Side-chain swaps in a nanobody against the ribosomal silencing factor RsfS

The starting design was a nanobody (VHH) modelled against RsfS from Desulfomonile tiedjei. Every structure and outcome here is a computed prediction, and no binding was measured.

Target: MAPEKTSKEKAEVFLRSALFKKAVDPVLIRLEKLTSLTDYFLIVSAGSGKQVKAIAEAIMQEAHDLGIPRLSAEGVQQGSWALLDYGDVIVHVFQKAVREFYDLEGLWAEAPREEFSRDLKEEIEAGANSPEEEDDWD

Starting nanobody: QVQLVETGGGLVQPGGSLKLSCAASGSLFGLLAMGWYRQAPGKQRELVATMRSDGLIYSEDSVKGRFTISRDNAKNTVYLQMNSLKPEDTAVYYCNAALIRPKVEFYWGQGTQVTVSS

This is the structural model for those sequences.
């Protein structure tokens, strides 16, 4: 059995699953000092509703395999904005235009953004240079 | 709790018009946006048009120029005026509200059927 993960380590596990499904533009917002409701928002983008669903399902499967309990999941089937609440980490998977429209990042503009670990930053940069996935991802 | 009630669906010929209404009731503190999604048989539910509480509007390209979202703040009601309807617009139309207080909450209406056929 692996040692228990910190909230940031959980967020990075979730991000690795999202990146495997070609999520882009990840942001990790630290809320730990601003509210007791959660420690982090992890926000990523997808190119289509099918990809939003695929990313969310990959995260949920990985969390299940690691024994990380989920409090709720919303919007996965709708594919515009999926919200996965793991208590200390809340994951937001958006279609790109929907992310800009709702502007959750603007609502928390004064919250610090957390740096990802170095190997994960390299994965993010590699994914940003890849062709965008649009449909057939399933 | 929030309740959303849609009205205005129906059967219409191609080129026709319909106006959908969605009345919201309950605790609306933290309302971020209200809008419309649709789901055709066998397809994923998709966003059609939505309005942020500050008035900013998003509409999908396939409905731009044909569908207009508007809101009556006194009645907590959002409208979707649908003009130049096409058979491809046939779907169940769902009202959606997104609230943040401080977690995000999604609320959905029961849906109203729009059928465009000759």

Numbering runs sequentially along each chain, with no antibody scheme applied. The nanobody's CDR1 and CDR2 gathered around a target helix carrying F101 and Y102. Binder T50, R52, L56 and Y58 surrounded target F101, while binder L32 and A33 met target Y102. CDR3 lay across the target's strands, with binder V104 and F106 against target W81 and binder K103 forming a salt bridge to target D85. Framework residues reached target Q77, Q78 and S80.

Each variant was compared with the parent sequence, meaning the best design up to that point. All swaps were in the binder.

1. T50S in CDR2, together with P102F and K103F in CDR3, made predicted binding weaker. The variant could not be placed reliably on the target. In the parent, these positions had contacted target F101, L37 and D85, respectively. Phenylalanine cannot replace lysine in a salt bridge, and serine offers less nonpolar surface than threonine, but the three effects could not be separated.

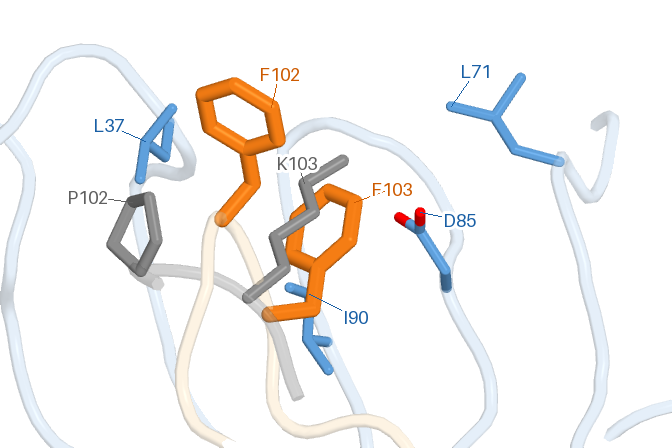
K103F and P102F near target L37, L71, D85 and I90, with old side chains in gray, new ones in orange and target residues in blue. Only one of the repeated predictions is pictured each time, with dashes for its possible hydrogen bonds; a bond that most other predictions lack is treated as absent in the text.

2. R52M and L56I in CDR2, with F106L in CDR3, were predicted to be very damaging. No dependable pose emerged. Binder R52 had donated a hydrogen bond to the backbone of target F101, which a methionine side chain cannot do. The other swaps reshaped a neighbor of that same ring and removed an aromatic partner of target W81, so any of the three may have contributed.

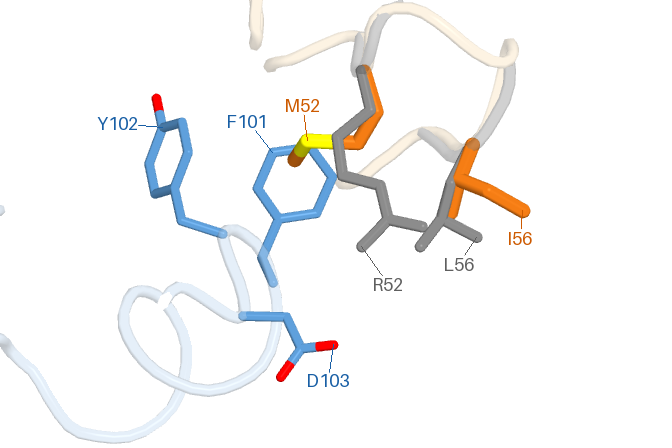
R52M and L56I beside target F101, Y102 and D103, with the variant laid onto the parent's pose.

3. I100N, in CDR3, was expected to hurt. The isoleucine had only grazed target L104, L107 and W108, yet with asparagine the binding mode became uncertain. A polar amide may have been a poor match for that nonpolar patch in this parent, although such light contacts explain little.

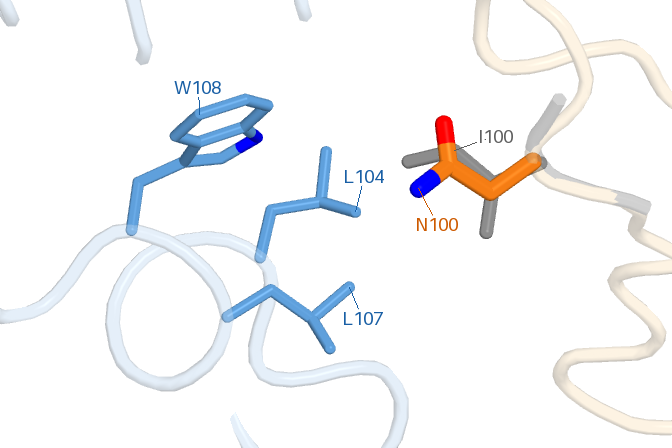
I100N near target L104, L107 and W108.

4. With A33M in CDR1 and L56I and I57T in CDR2, the modelled interaction got much weaker. Binder A33 had sat against target Y102 and binder L56 against target F101, which binder I57 only brushed. Methionine might have crowded a space suited to alanine, but with three swaps and no trustworthy pose, that remained a guess.

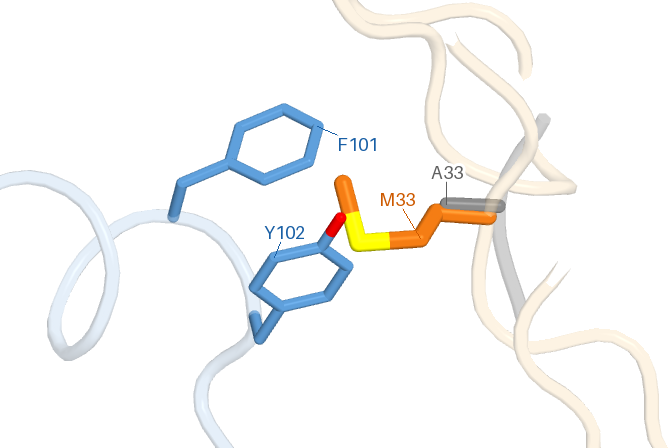
A33M beside target F101 and Y102, with the variant superposed on the parent's pose.

5. L56F alone weakened predicted binding. This CDR2 leucine had rested against target F101, and the variant had no well-defined placement. Two aromatic rings can pair favorably, but the larger, flatter side chain perhaps did not fit where leucine had.

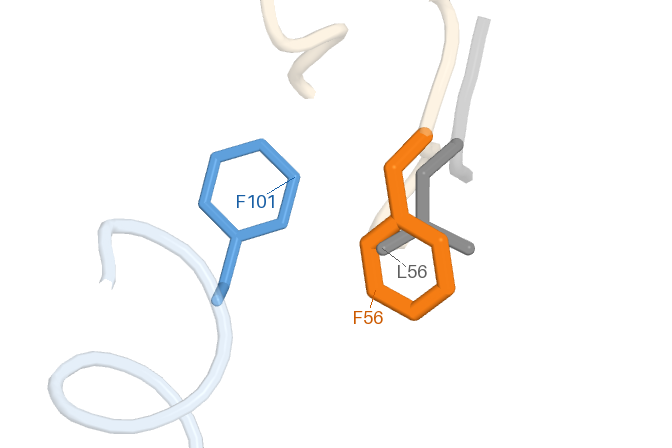
L56F next to target F101.

6. Combining L56H and Y58A in CDR2 with P102R in CDR3 was expected to hurt badly. The prediction did not settle on a pose. Binder L56 and Y58 had both covered target F101, with the tyrosine also reaching target A97, and binder P102 had leaned on target L37. Stripping nonpolar cover from the ring was a plausible cause, though no swap was isolated.

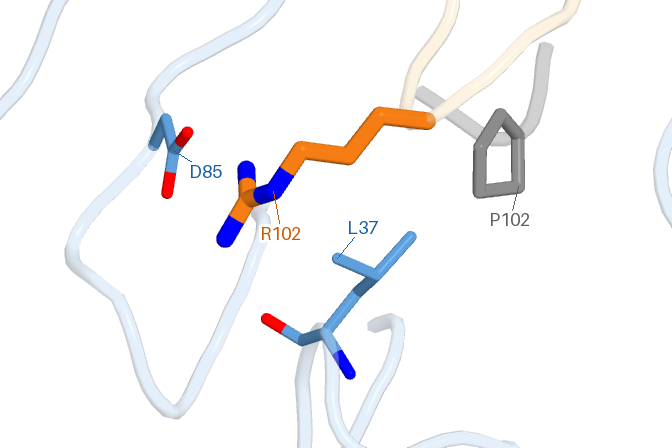
P102R near target L37 and D85, with the variant laid onto the parent's pose.

7. T50L, in CDR2, was predicted to be advantageous. Threonine had touched only target F101, whereas leucine reached both F101 and Y102, and binder A33 now met target F101 too. The longer, wholly nonpolar side chain appeared to fill the space beside the two rings more completely. This variant became the parent sequence.

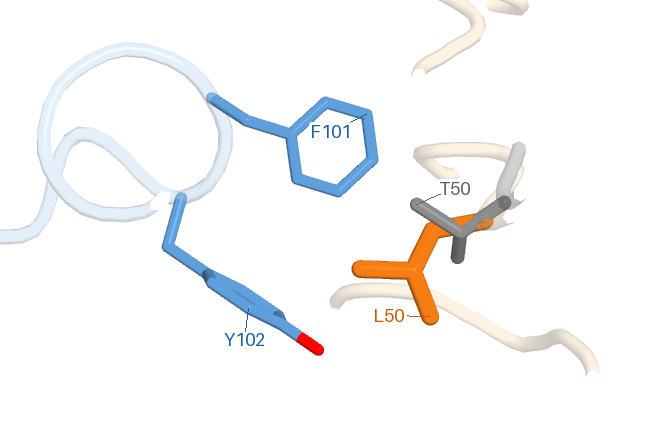
T50L against target F101 and Y102.

8. L50R made predicted binding far weaker. Leucine's fit against target F101 and Y102 gave way to a complex that could not be modelled with confidence. Arginine probably brought too much length, as well as a charge that is costly to bury, into this aromatic site.

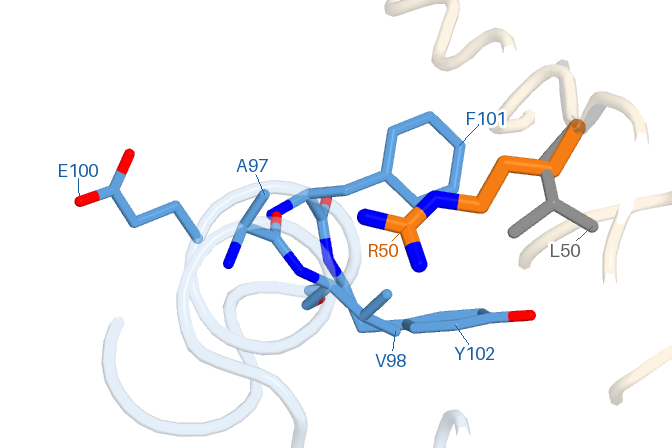
L50R among target A97, V98, E100, F101 and Y102, with the variant superposed on the parent's pose.

9. L50Q was predicted to be highly damaging, and again no reliable pose was found. Glutamine is uncharged and closer to leucine in size, so the result suggested that polarity itself was unwelcome beside target F101 and Y102, where an amide would give up water for little in return.

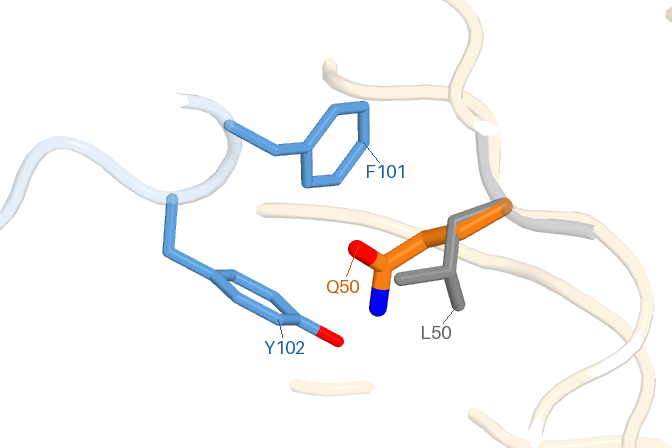
L50Q beside target F101 and Y102, with the variant laid onto the parent's pose.

10. When F106L was made alone in CDR3, the modelled interaction got weaker. Phenylalanine had spanned target E74 and W81, while leucine kept only the tryptophan. The broad ring seemed to cover this stretch of sheet better than a smaller aliphatic group could.

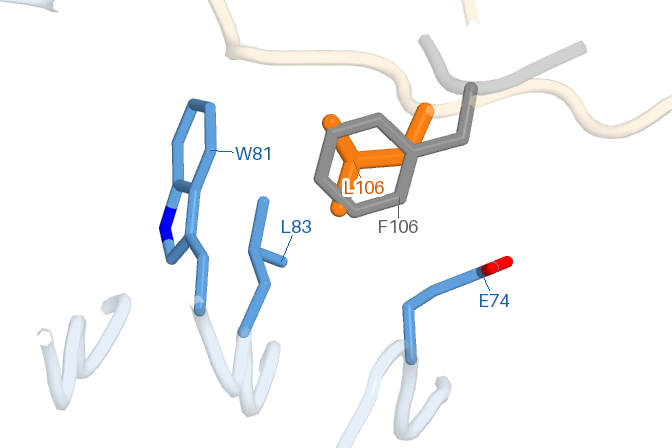
F106L over target E74, W81 and L83.

11. P102R by itself was predicted to be tolerated, with essentially no change. Proline had lain against target L37, and arginine only skimmed it. This CDR3 position apparently needed neither the proline ring nor a close fit there. The parent sequence was retained.

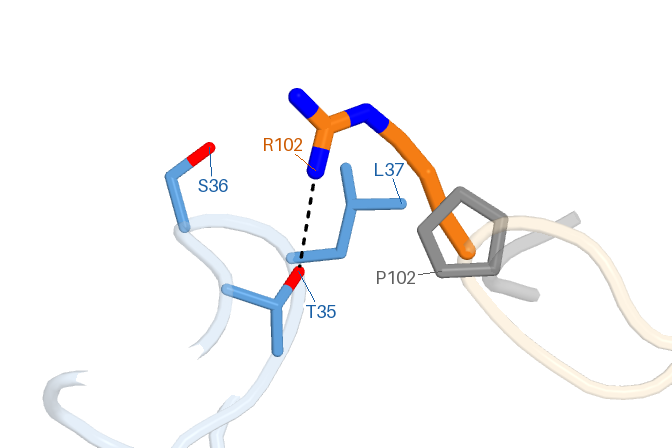
P102R near target T35, S36 and L37.

12. N96V, at the base of CDR3, was expected to hurt. Asparagine had made glancing contact with target Y102, and valine had no consistent partner on the target. Binder Y37 in the framework gained a hydrogen bond to target S80, but the variant still fell behind. The contacts did not readily account for this, and the asparagine may have helped support the loop.

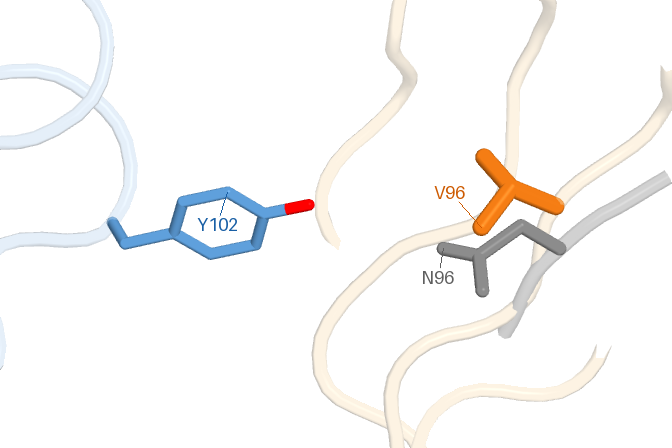
N96V near target Y102.

13. F29S in CDR1, with P102V and K103R in CDR3, made predicted binding stronger. Binder position 29 had no steady contact before or after. Valine touched target L37 more lightly than proline had. Lysine had lain against that leucine and formed a salt bridge to target D85, whereas arginine only brushed target L37, S72 and D85. These looser contacts did not explain the gain, and no single swap could be credited. All three were carried into the new parent sequence.

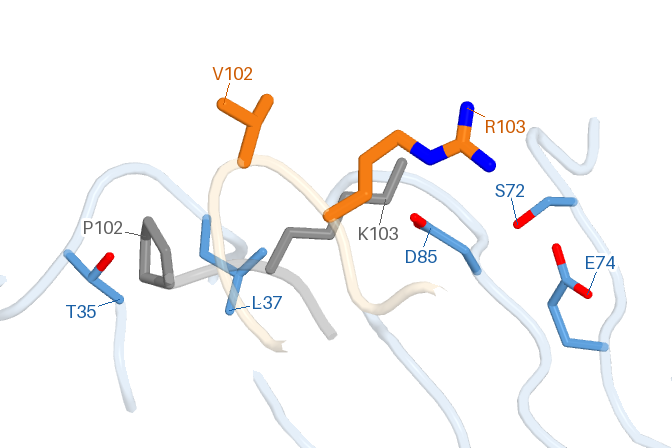
K103R and P102V near target T35, L37, S72, E74 and D85.

14. F106L, repeated in this parent, was predicted to be severely damaging. Leucine stayed against target W81 but traded the ring's packing against target E74 for a backbone hydrogen bond to it. In CDR1, binder L32 lost target W81 and binder A33 lost target F101. The phenylalanine may therefore have helped seat the nanobody well beyond its own contacts.

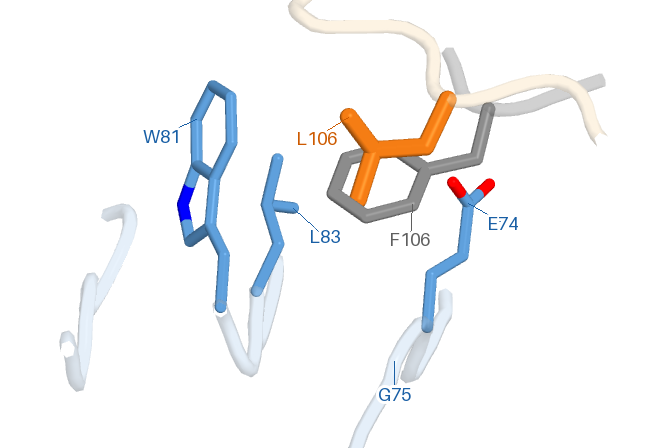
F106L over target E74, G75, W81 and L83.

15. With L50V, the modelled interaction became much weaker. Valine kept target F101 but no longer reached Y102, and binder A33 also slipped off target F101. Nonpolar character was evidently not enough, and leucine's extra length seemed to matter.

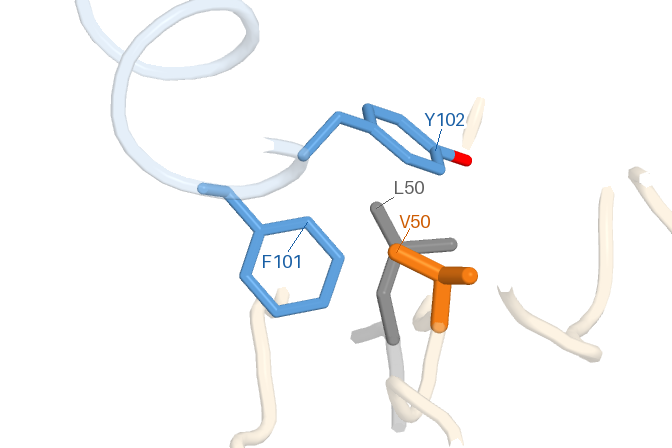
L50V beside target F101 and Y102.

16. L50T, a return to the starting residue, was expected to hurt substantially. As with valine, contact with target Y102 vanished, along with that between binder A33 and target F101. Both side chains are short and branch next to the backbone, so their shared result pointed to insufficient reach.

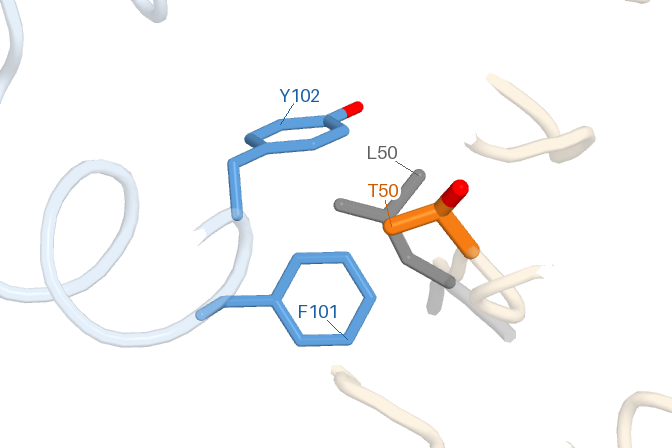
L50T beside target F101 and Y102.

17. I100N, now made in the updated parent, gave much stronger predicted binding. Isoleucine had grazed target L104 and L107, and asparagine made no lasting contact. The new interactions came from its neighbor, binder R101, which settled against target L107, hydrogen-bonded to that residue's backbone and used its own backbone to bond to target W108. Binder L32 lost its contact with target W81. Asparagine may have let CDR3 adopt a shape that presented the arginine better. Since the same swap had been unfavorable in variant 3, the benefit seemed to depend on one or more of the swaps adopted since. This became the parent sequence.

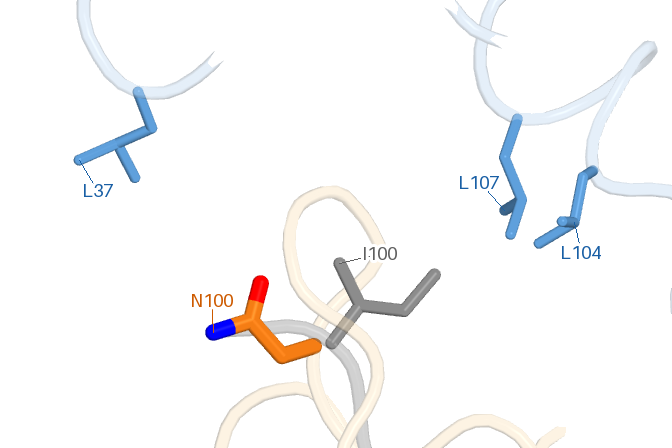
I100N near target L37, L104 and L107.

18. R52N, in CDR2, was predicted to be strongly damaging. Asparagine still touched target F101 but lost the hydrogen bond to its backbone, probably because it was too short. Over in CDR3, binder R101 lost both its packing against target L107 and a salt bridge to target E110, suggesting that R52 helped hold the wider binding orientation.

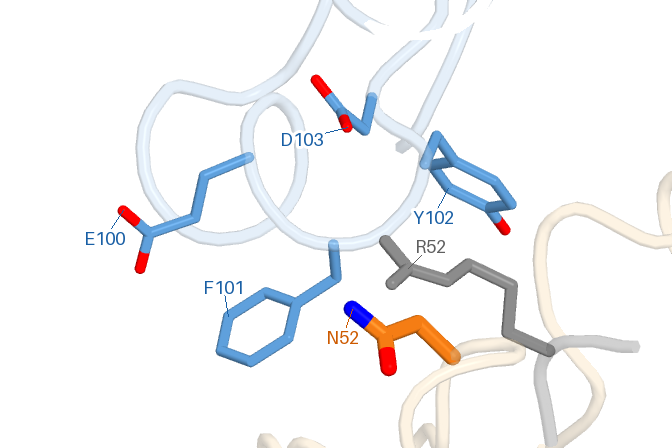
R52N near target E100, F101, Y102 and D103.

The best design overall was variant 17, which carried F29S, T50L, I100N, P102V and K103R. Its interface was modelled with confidence, and its predicted binding was far stronger than that of the starting nanobody.

Final nanobody: QVQLVETGGGLVQPGGSLKLSCAASGSLSGLLAMGWYRQAPGKQRELVALMRSDGLIYSEDSVKGRFTISRDNAKNTVYLQMNSLKPEDTAVYYCNAALNRVRVEFYWGQGTQVTVSS

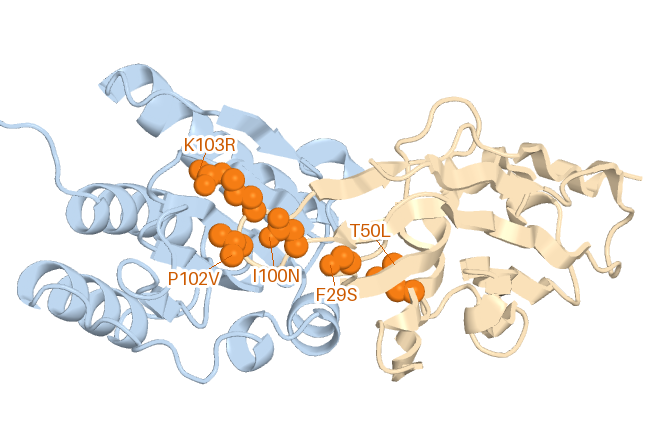
The whole final complex, with the target in pale blue, the binder in pale orange and the side chains that differ from the start as orange spheres.

Against this target, the predictions favored a close, largely nonpolar enclosure of target F101 and Y102, built from binder L32, A33, L50, R52, L56 and Y58. Binder position 50 needed leucine's combination of reach and hydrophobicity, as the shorter, polar and charged alternatives all fared worse. Position 52 did best with arginine, long enough to hydrogen-bond to the target backbone, and position 56 preferred leucine to phenylalanine. On the sheet, the models favored an aromatic ring at binder position 106, spanning target E74 and W81, with binder V104 alongside against target W81 and L83.

Around these nonpolar patches, the best model used CDR3 arginines. Binder R101 engaged target L107, W108 and E110, while binder R103 formed a salt bridge to target D85 and hydrogen bonds to the backbone of target L37 and G87, although neither arginine was tested alone. Binder position 102 was comparatively permissive, and asparagine at position 100 was favored only in the later background. The predictions argued against shortening the side chains at binder positions 50, 52 or 106, putting a polar group at position 50, replacing N96 with valine, or assuming that a swap would behave the same way in every parent.